The site on the Holliday junction resolvase from Myrnavirus posed a problem of mixed chemistry. A phenylalanine and several small hydrophobic residues lay among acidic and basic side chains, so a binder had to cover nonpolar surface while accommodating charges of both signs. None of these binders was made or assayed, and every structure and binding outcome described here is a computed prediction.

The target sequence was: MANPNGRKGSSFERLEADYFKENWPDAAAEFIDRQVKVGSRDVGDLANVRLGKHKIAVELKNVRGMNLAGWVKEAQEEAQNLDAIAGIVVHKRVKHGKPGEQYLTMTVDDLINIIHAARSTQ

The starting design, an 88-residue minibinder, was: NAEITQLSDDEVIIRFSNGITVQIKKRKDSDDLAVLVEFEGEHFVFRTEESIIKLLKILQKYPNSNDPEARKEILKKIKEVFEEEEKQ

Predicted structure:
């Protein structure tokens, strides 16, 4: 039975969510999961990625072809919608299945903001 | 007064009209619960039964107040439960 917009996610999205849940350095990490699609504004594909009071918007891409500029713009809009300090894109590599080996694209400001937040939290 | 989103058999999000968001999940490999509360731009994770019961009593007492002083009192009480759990 076809379910084009249901909660069936790609194995990539499940693997990344579980990897963040198990490895993210925050007290709320166990609540990280695939984002529930509620409301009209897109806030990314993972829920509850936090560093203390700060939020991070995470966009997951599993498509052929690179569109770094478009993806980063999308992640920045999601960060604004989430009131996050950063918006990052995790994008699937061809022939690489391990969630920690995927490439991550963000702006330099995103990286600096994340580092500041990590240094100022528990 | 509250909107409930069922994420799975073991996880639910409850959004109250006063801005409190409570996410409750059954922890993996146990019958224990964990609760994530977000309110006024802050969040807290609770894992003990005593803390969760205290949190529920707070939510029952102040479920829909939008008064600024009531909101400060709610946040203060949530923080008190959080601090008590950390001393355990």

The binder laid its β-strands against the target's helical residues E30 and F31 and the neighboring loops. Each mutant was built on the baseline, meaning the best design up to that point, and compared with it. Edits always refer to binder residues.

The first mutant was L36V, on strand 4, where the leucine rested against the target's F31. Predicted binding was greatly reduced, and the complex could no longer be modelled with confidence. Valine is shorter and branches next to the backbone, so it probably could not reach the ring as leucine had.

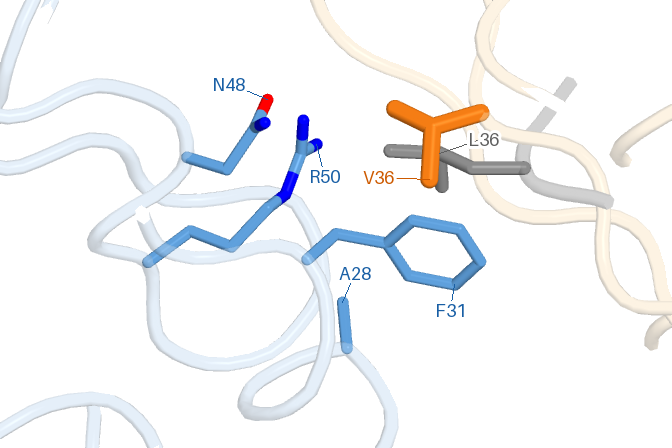
L36V is shown near target A28, F31, N48 and R50, with the old side chain gray, the new one orange and target residues blue. Dashes in these pictures mark polar contacts in a single prediction; a bond that most other predictions lack is treated as absent in the text.

L7Y+D32S changed a strand 1 leucine that touched the target's V36 and a loop aspartate with no consistent target contact. The pair ranked worse. The tyrosine still met V36 and the serine found no partner, so the contacts did not explain the loss or assign it to either edit.

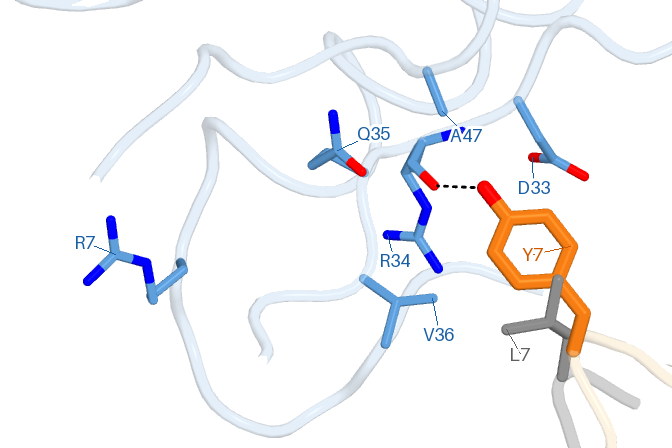
L7Y is shown with target D33, R34, Q35, V36 and A47.

I13A shortened a strand 2 isoleucine that had no lasting contact with the target. The calculation disfavored it and gave no reliable binding arrangement. The isoleucine may have supported the binder's own sheet or its neighboring side chains, a job for which alanine is poorly suited.

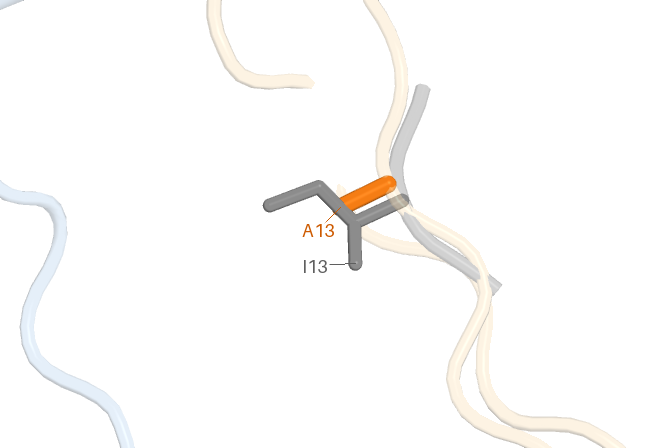
I13A is shown with no target residue near enough to be drawn.

K25F replaced a strand 3 lysine that lay against the target's F31 and hydrogen-bonded to the backbone of E30, but also sat near the like charge of target K21. Predicted affinity fell sharply, and the binder's placement became uncertain. Any relief from repulsion was apparently outweighed, perhaps because a rigid ring could not substitute for a flexible chain with a polar tip.

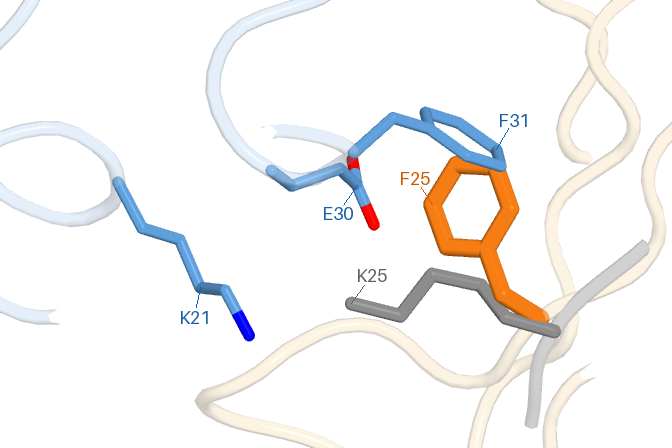
K25F is overlaid on the baseline pose beside target K21, E30 and F31.

H43T altered a strand 5 histidine that leaned on the target's R50 and G52 and formed a hydrogen bond with the G52 backbone. Predicted binding was essentially unchanged, and the baseline kept its histidine. The threonine gave up G52 but both touched and hydrogen-bonded to R50, which suggested an even exchange and no special need for the histidine ring.

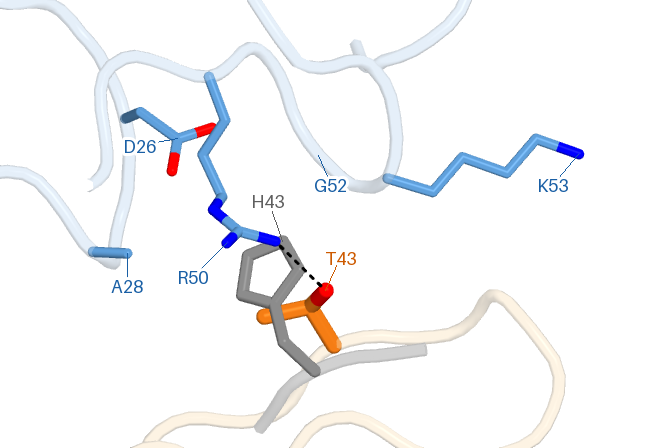
H43T is shown among target A28, R50, G52 and K53.

L7Y+I13A combined edits to the leucine beside the target's V36 and the isoleucine that made no regular target contact. This mutant ranked worse and yielded no dependable model of the complex. I13A had behaved the same way alone, so the tyrosine offered no evident rescue.

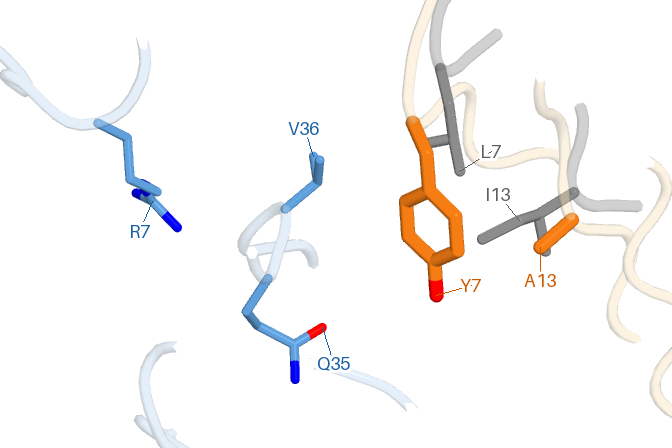
L7Y+I13A is shown with target R7, Q35 and V36.

R47P changed a loop arginine that formed a salt bridge with the target's E30 and a hydrogen bond to the backbone of target A27. Predicted binding was weaker, with no trustworthy docking geometry. Proline has neither a charge nor a hydrogen-bond donor, and it may also have constrained the loop unfavorably.

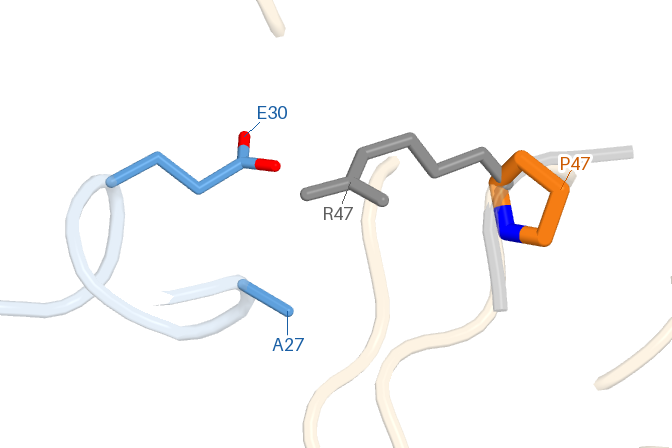
R47P is shown next to target A27 and E30.

K25L+H43Y replaced both the lysine alongside the target's E30 and F31 and the histidine against its R50 and G52. The calculation strongly disfavored the pair and could not place the binder reliably. Losing the lysine's polar tip was a plausible cause, as with K25F, but the larger ring at position 43 might also have crowded the target loop.

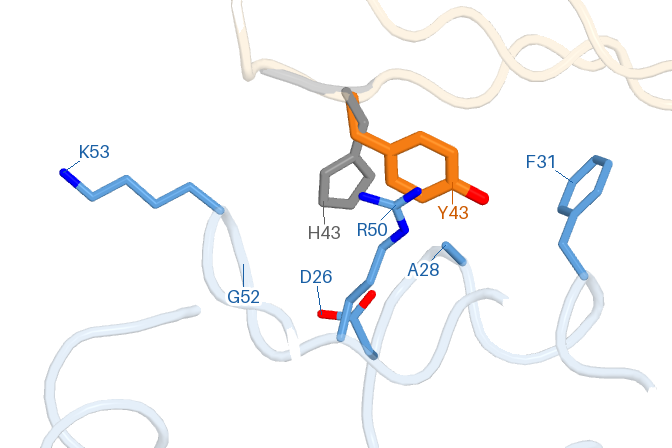
H43Y is overlaid on the baseline pose near target F31, R50, G52 and K53.

L7Q put a polar amide in place of the leucine touching the target's V36. Predicted affinity fell, and the binding mode was left unresolved. Glutamine was presumably a poorer partner for the hydrocarbon surface of valine.

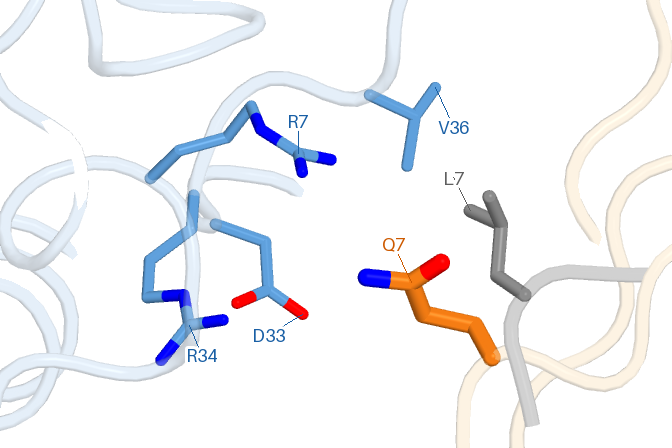
L7Q is shown with target R7, D33, R34 and V36.

A2P+H43A changed a loop alanine near the N terminus, which had no stable target contact, and the histidine that engaged the target's R50 and G52. Predicted binding was greatly improved, and this mutant became the baseline. P2 stayed out of the interface, while A43 only grazed target R50, G52 and K53. Elsewhere, the binder's K25 came to lie against target E30, and its V45 drew away from target F31. Less bulk at position 43 may have let the sheet settle differently, although threonine there had brought no gain. The proline could also have stiffened the binder's terminus, and neither edit was tried alone.

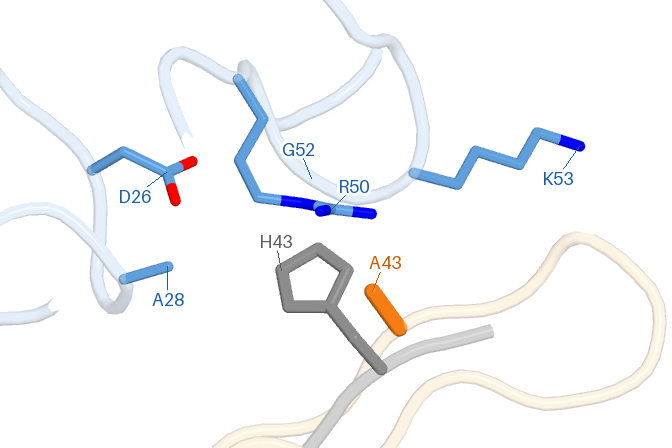
H43A is shown among target A28, R50, G52 and K53.

On the baseline carrying A2P+H43A, E38Y replaced a strand 4 glutamate that formed salt bridges with the target's R50 and K55. It ranked far worse, and no credible bound structure emerged. A neutral ring could not balance those basic residues, which pointed to a need for negative charge here.

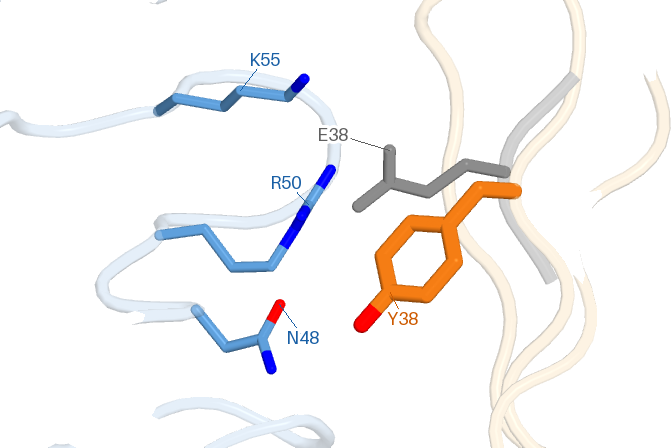
E38Y is overlaid on the baseline pose facing target N48, R50 and K55.

L36V was then made on this baseline, where the leucine still touched the target's F31. Predicted binding was much weaker, and the model of the complex was unreliable. The same result in two backgrounds strengthened the inference that leucine's reach and shape mattered.

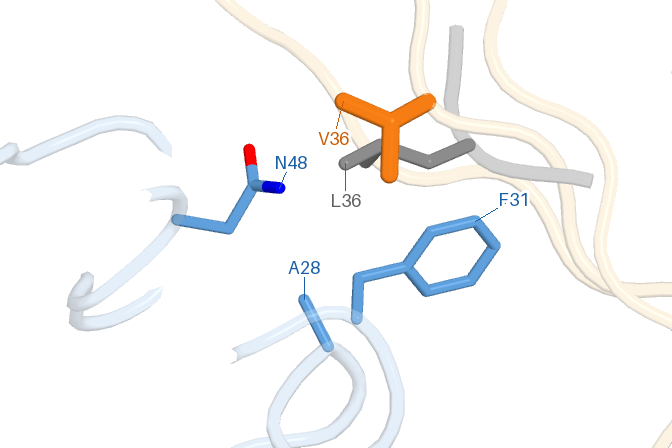
L36V is shown near target A28, F31 and N48.

E42D+R47Y shortened a strand 5 glutamate that brushed the target's K53 and replaced the arginine bound to its A27 and E30. Predicted binding was reduced. D42 had only glancing contact with target R50 and K53, and the binder's A43 moved against R50. Y47 kept the hydrogen bond to the A27 backbone but lost the salt bridge to E30. That missing charge was a likely cause, consistent with R47P, though E42D may have contributed.

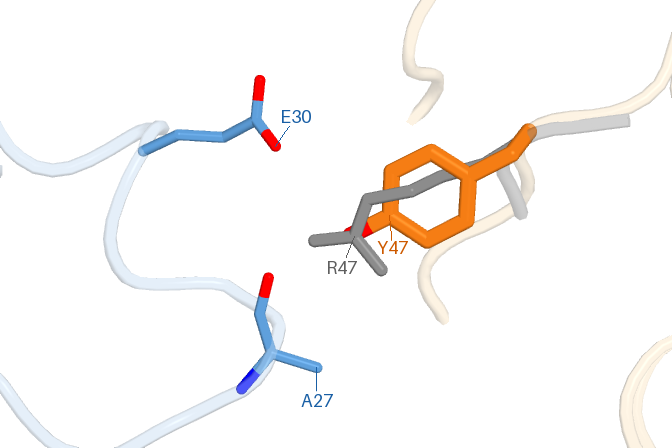
R47Y is shown next to target A27 and E30.

L7V+L36V shortened the leucines that met the target's V36 and F31, respectively. The mutant was strongly disfavored by the calculation, which did not settle on a convincing complex. L36V alone had produced a loss of similar size, so little could be learned about valine at position 7.

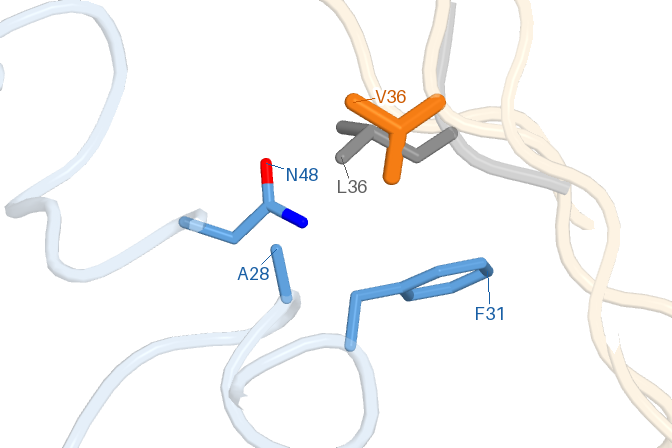
L36V is shown beside target A28, F31 and N48.

V45L lengthened a strand 5 valine that sat against the target's A27 and A28. Predicted affinity fell steeply. The leucine retained A27 and reached F31 but left A28, and the binder's K25 no longer lay against target E30. This partly reversed the shift seen with A2P+H43A, suggesting that extra length here pushed the sheet out of its preferred seating. More contact with F31 was not automatically useful.

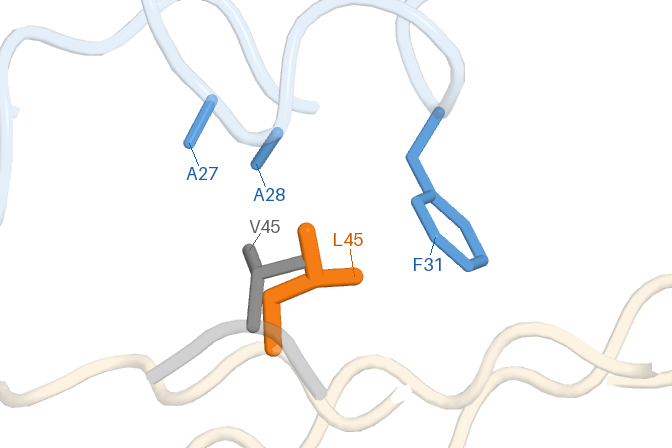
V45L is shown with target A27, A28 and F31.

K25F+R47W put aromatic rings in place of the lysine lying along the target's E30 and F31 and the arginine engaging its A27 and E30. The pair ranked far worse, with no well-defined binding position. Both edits removed positive charge near E30, a plausible liability, but K25F alone had already caused a large loss and the tryptophan's share was unknown.

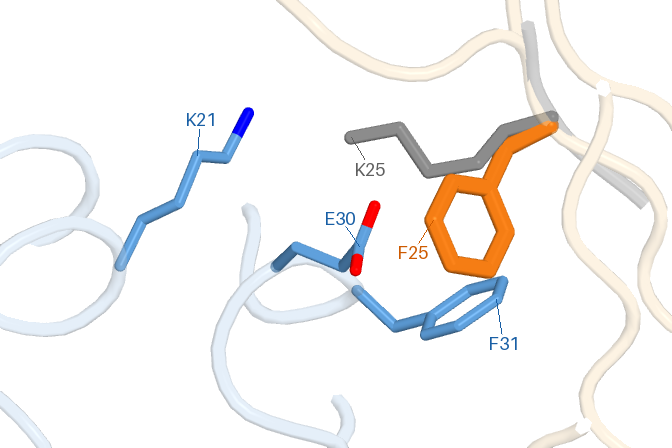
K25F is overlaid on the baseline pose near target K21, E30 and F31.

E11L replaced a strand 2 glutamate that sat close to the target's similarly charged D33. Predicted binding was stronger, and the edit joined A2P+H43A in the baseline. L11 rested on target F31, the binder's L7 extended its contact to target D33 and A47, and the binder's S8 gained a hydrogen bond to D33. The binder's K25 lost its hydrogen bond to the target's E30 backbone, so that bond was evidently dispensable. Removing the repulsion probably let this edge of the sheet approach the target while leucine added nonpolar cover for the ring.

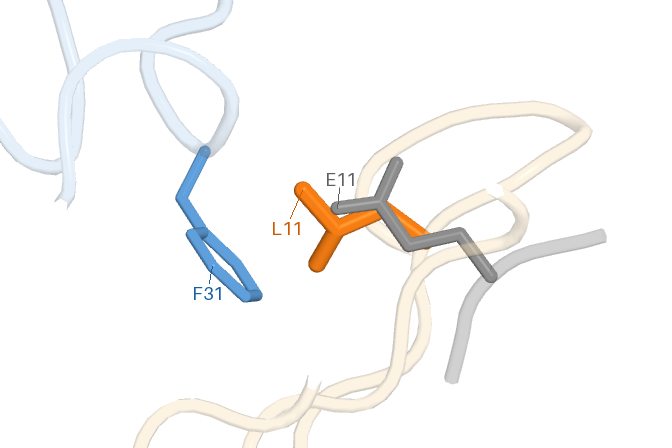
E11L is shown beside target F31.

L7Y+Q23N changed the leucine now touching the target's D33, V36 and A47, along with a strand 3 glutamine that met its F31 and hydrogen-bonded to its N48. Predicted binding was reduced. N23 preserved both interactions. Y7 lost D33, kept V36 and A47, and both touched and hydrogen-bonded to target Q35, while the binder's T5 reached V36. These contacts did not account for the decline. Every mutant containing L7Y had ranked worse, but each had carried another edit.

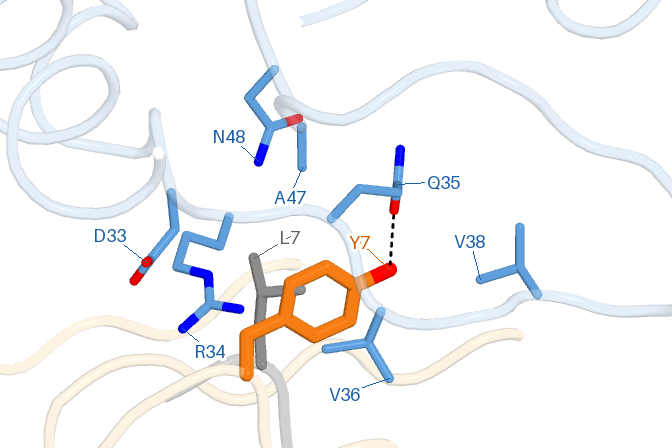
L7Y is shown among target D33, Q35, V36, A47 and N48.

The best design overall carried A2P+E11L+H43A. It ranked far better than the start, and its interface was predicted with confidence.

Its sequence was: NPEITQLSDDLVIIRFSNGITVQIKKRKDSDDLAVLVEFEGEAFVFRTEESIIKLLKILQKYPNSNDPEARKEILKKIKEVFEEEEKQ

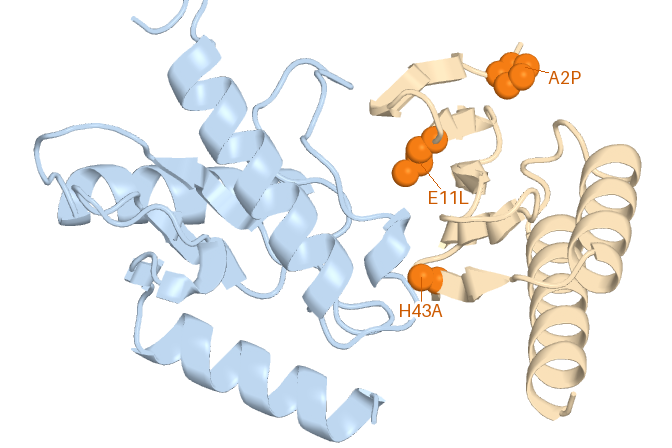
The final complex is shown with the target pale blue, the binder pale orange and the side chains changed by A2P+E11L+H43A as orange spheres.

The predictions favored a binder that surrounded the target's F31 with well-fitted side chains, supplied by L11, Q23, K25, A34 and L36, with Q23 also hydrogen-bonding to target N48. Position 36 needed leucine's reach, and position 11 did better with leucine than with an acid near target D33. Along that edge, the favored design kept L7 against target V36 and S8 bonded to D33. Over target A27 and A28, a compact valine was preferred at position 45. Alanine at position 43 was favored in combination with P2, and I13 was worth retaining despite its lack of direct contact.

Around this nonpolar center, the calculations favored complementary charge: E38 facing the target's R50 and K55, and R27, R47 and K25 near its E30. They argued against replacing K25, E38 or R47 with neutral or aromatic residues, shortening L36, lengthening V45 or putting glutamine at position 7.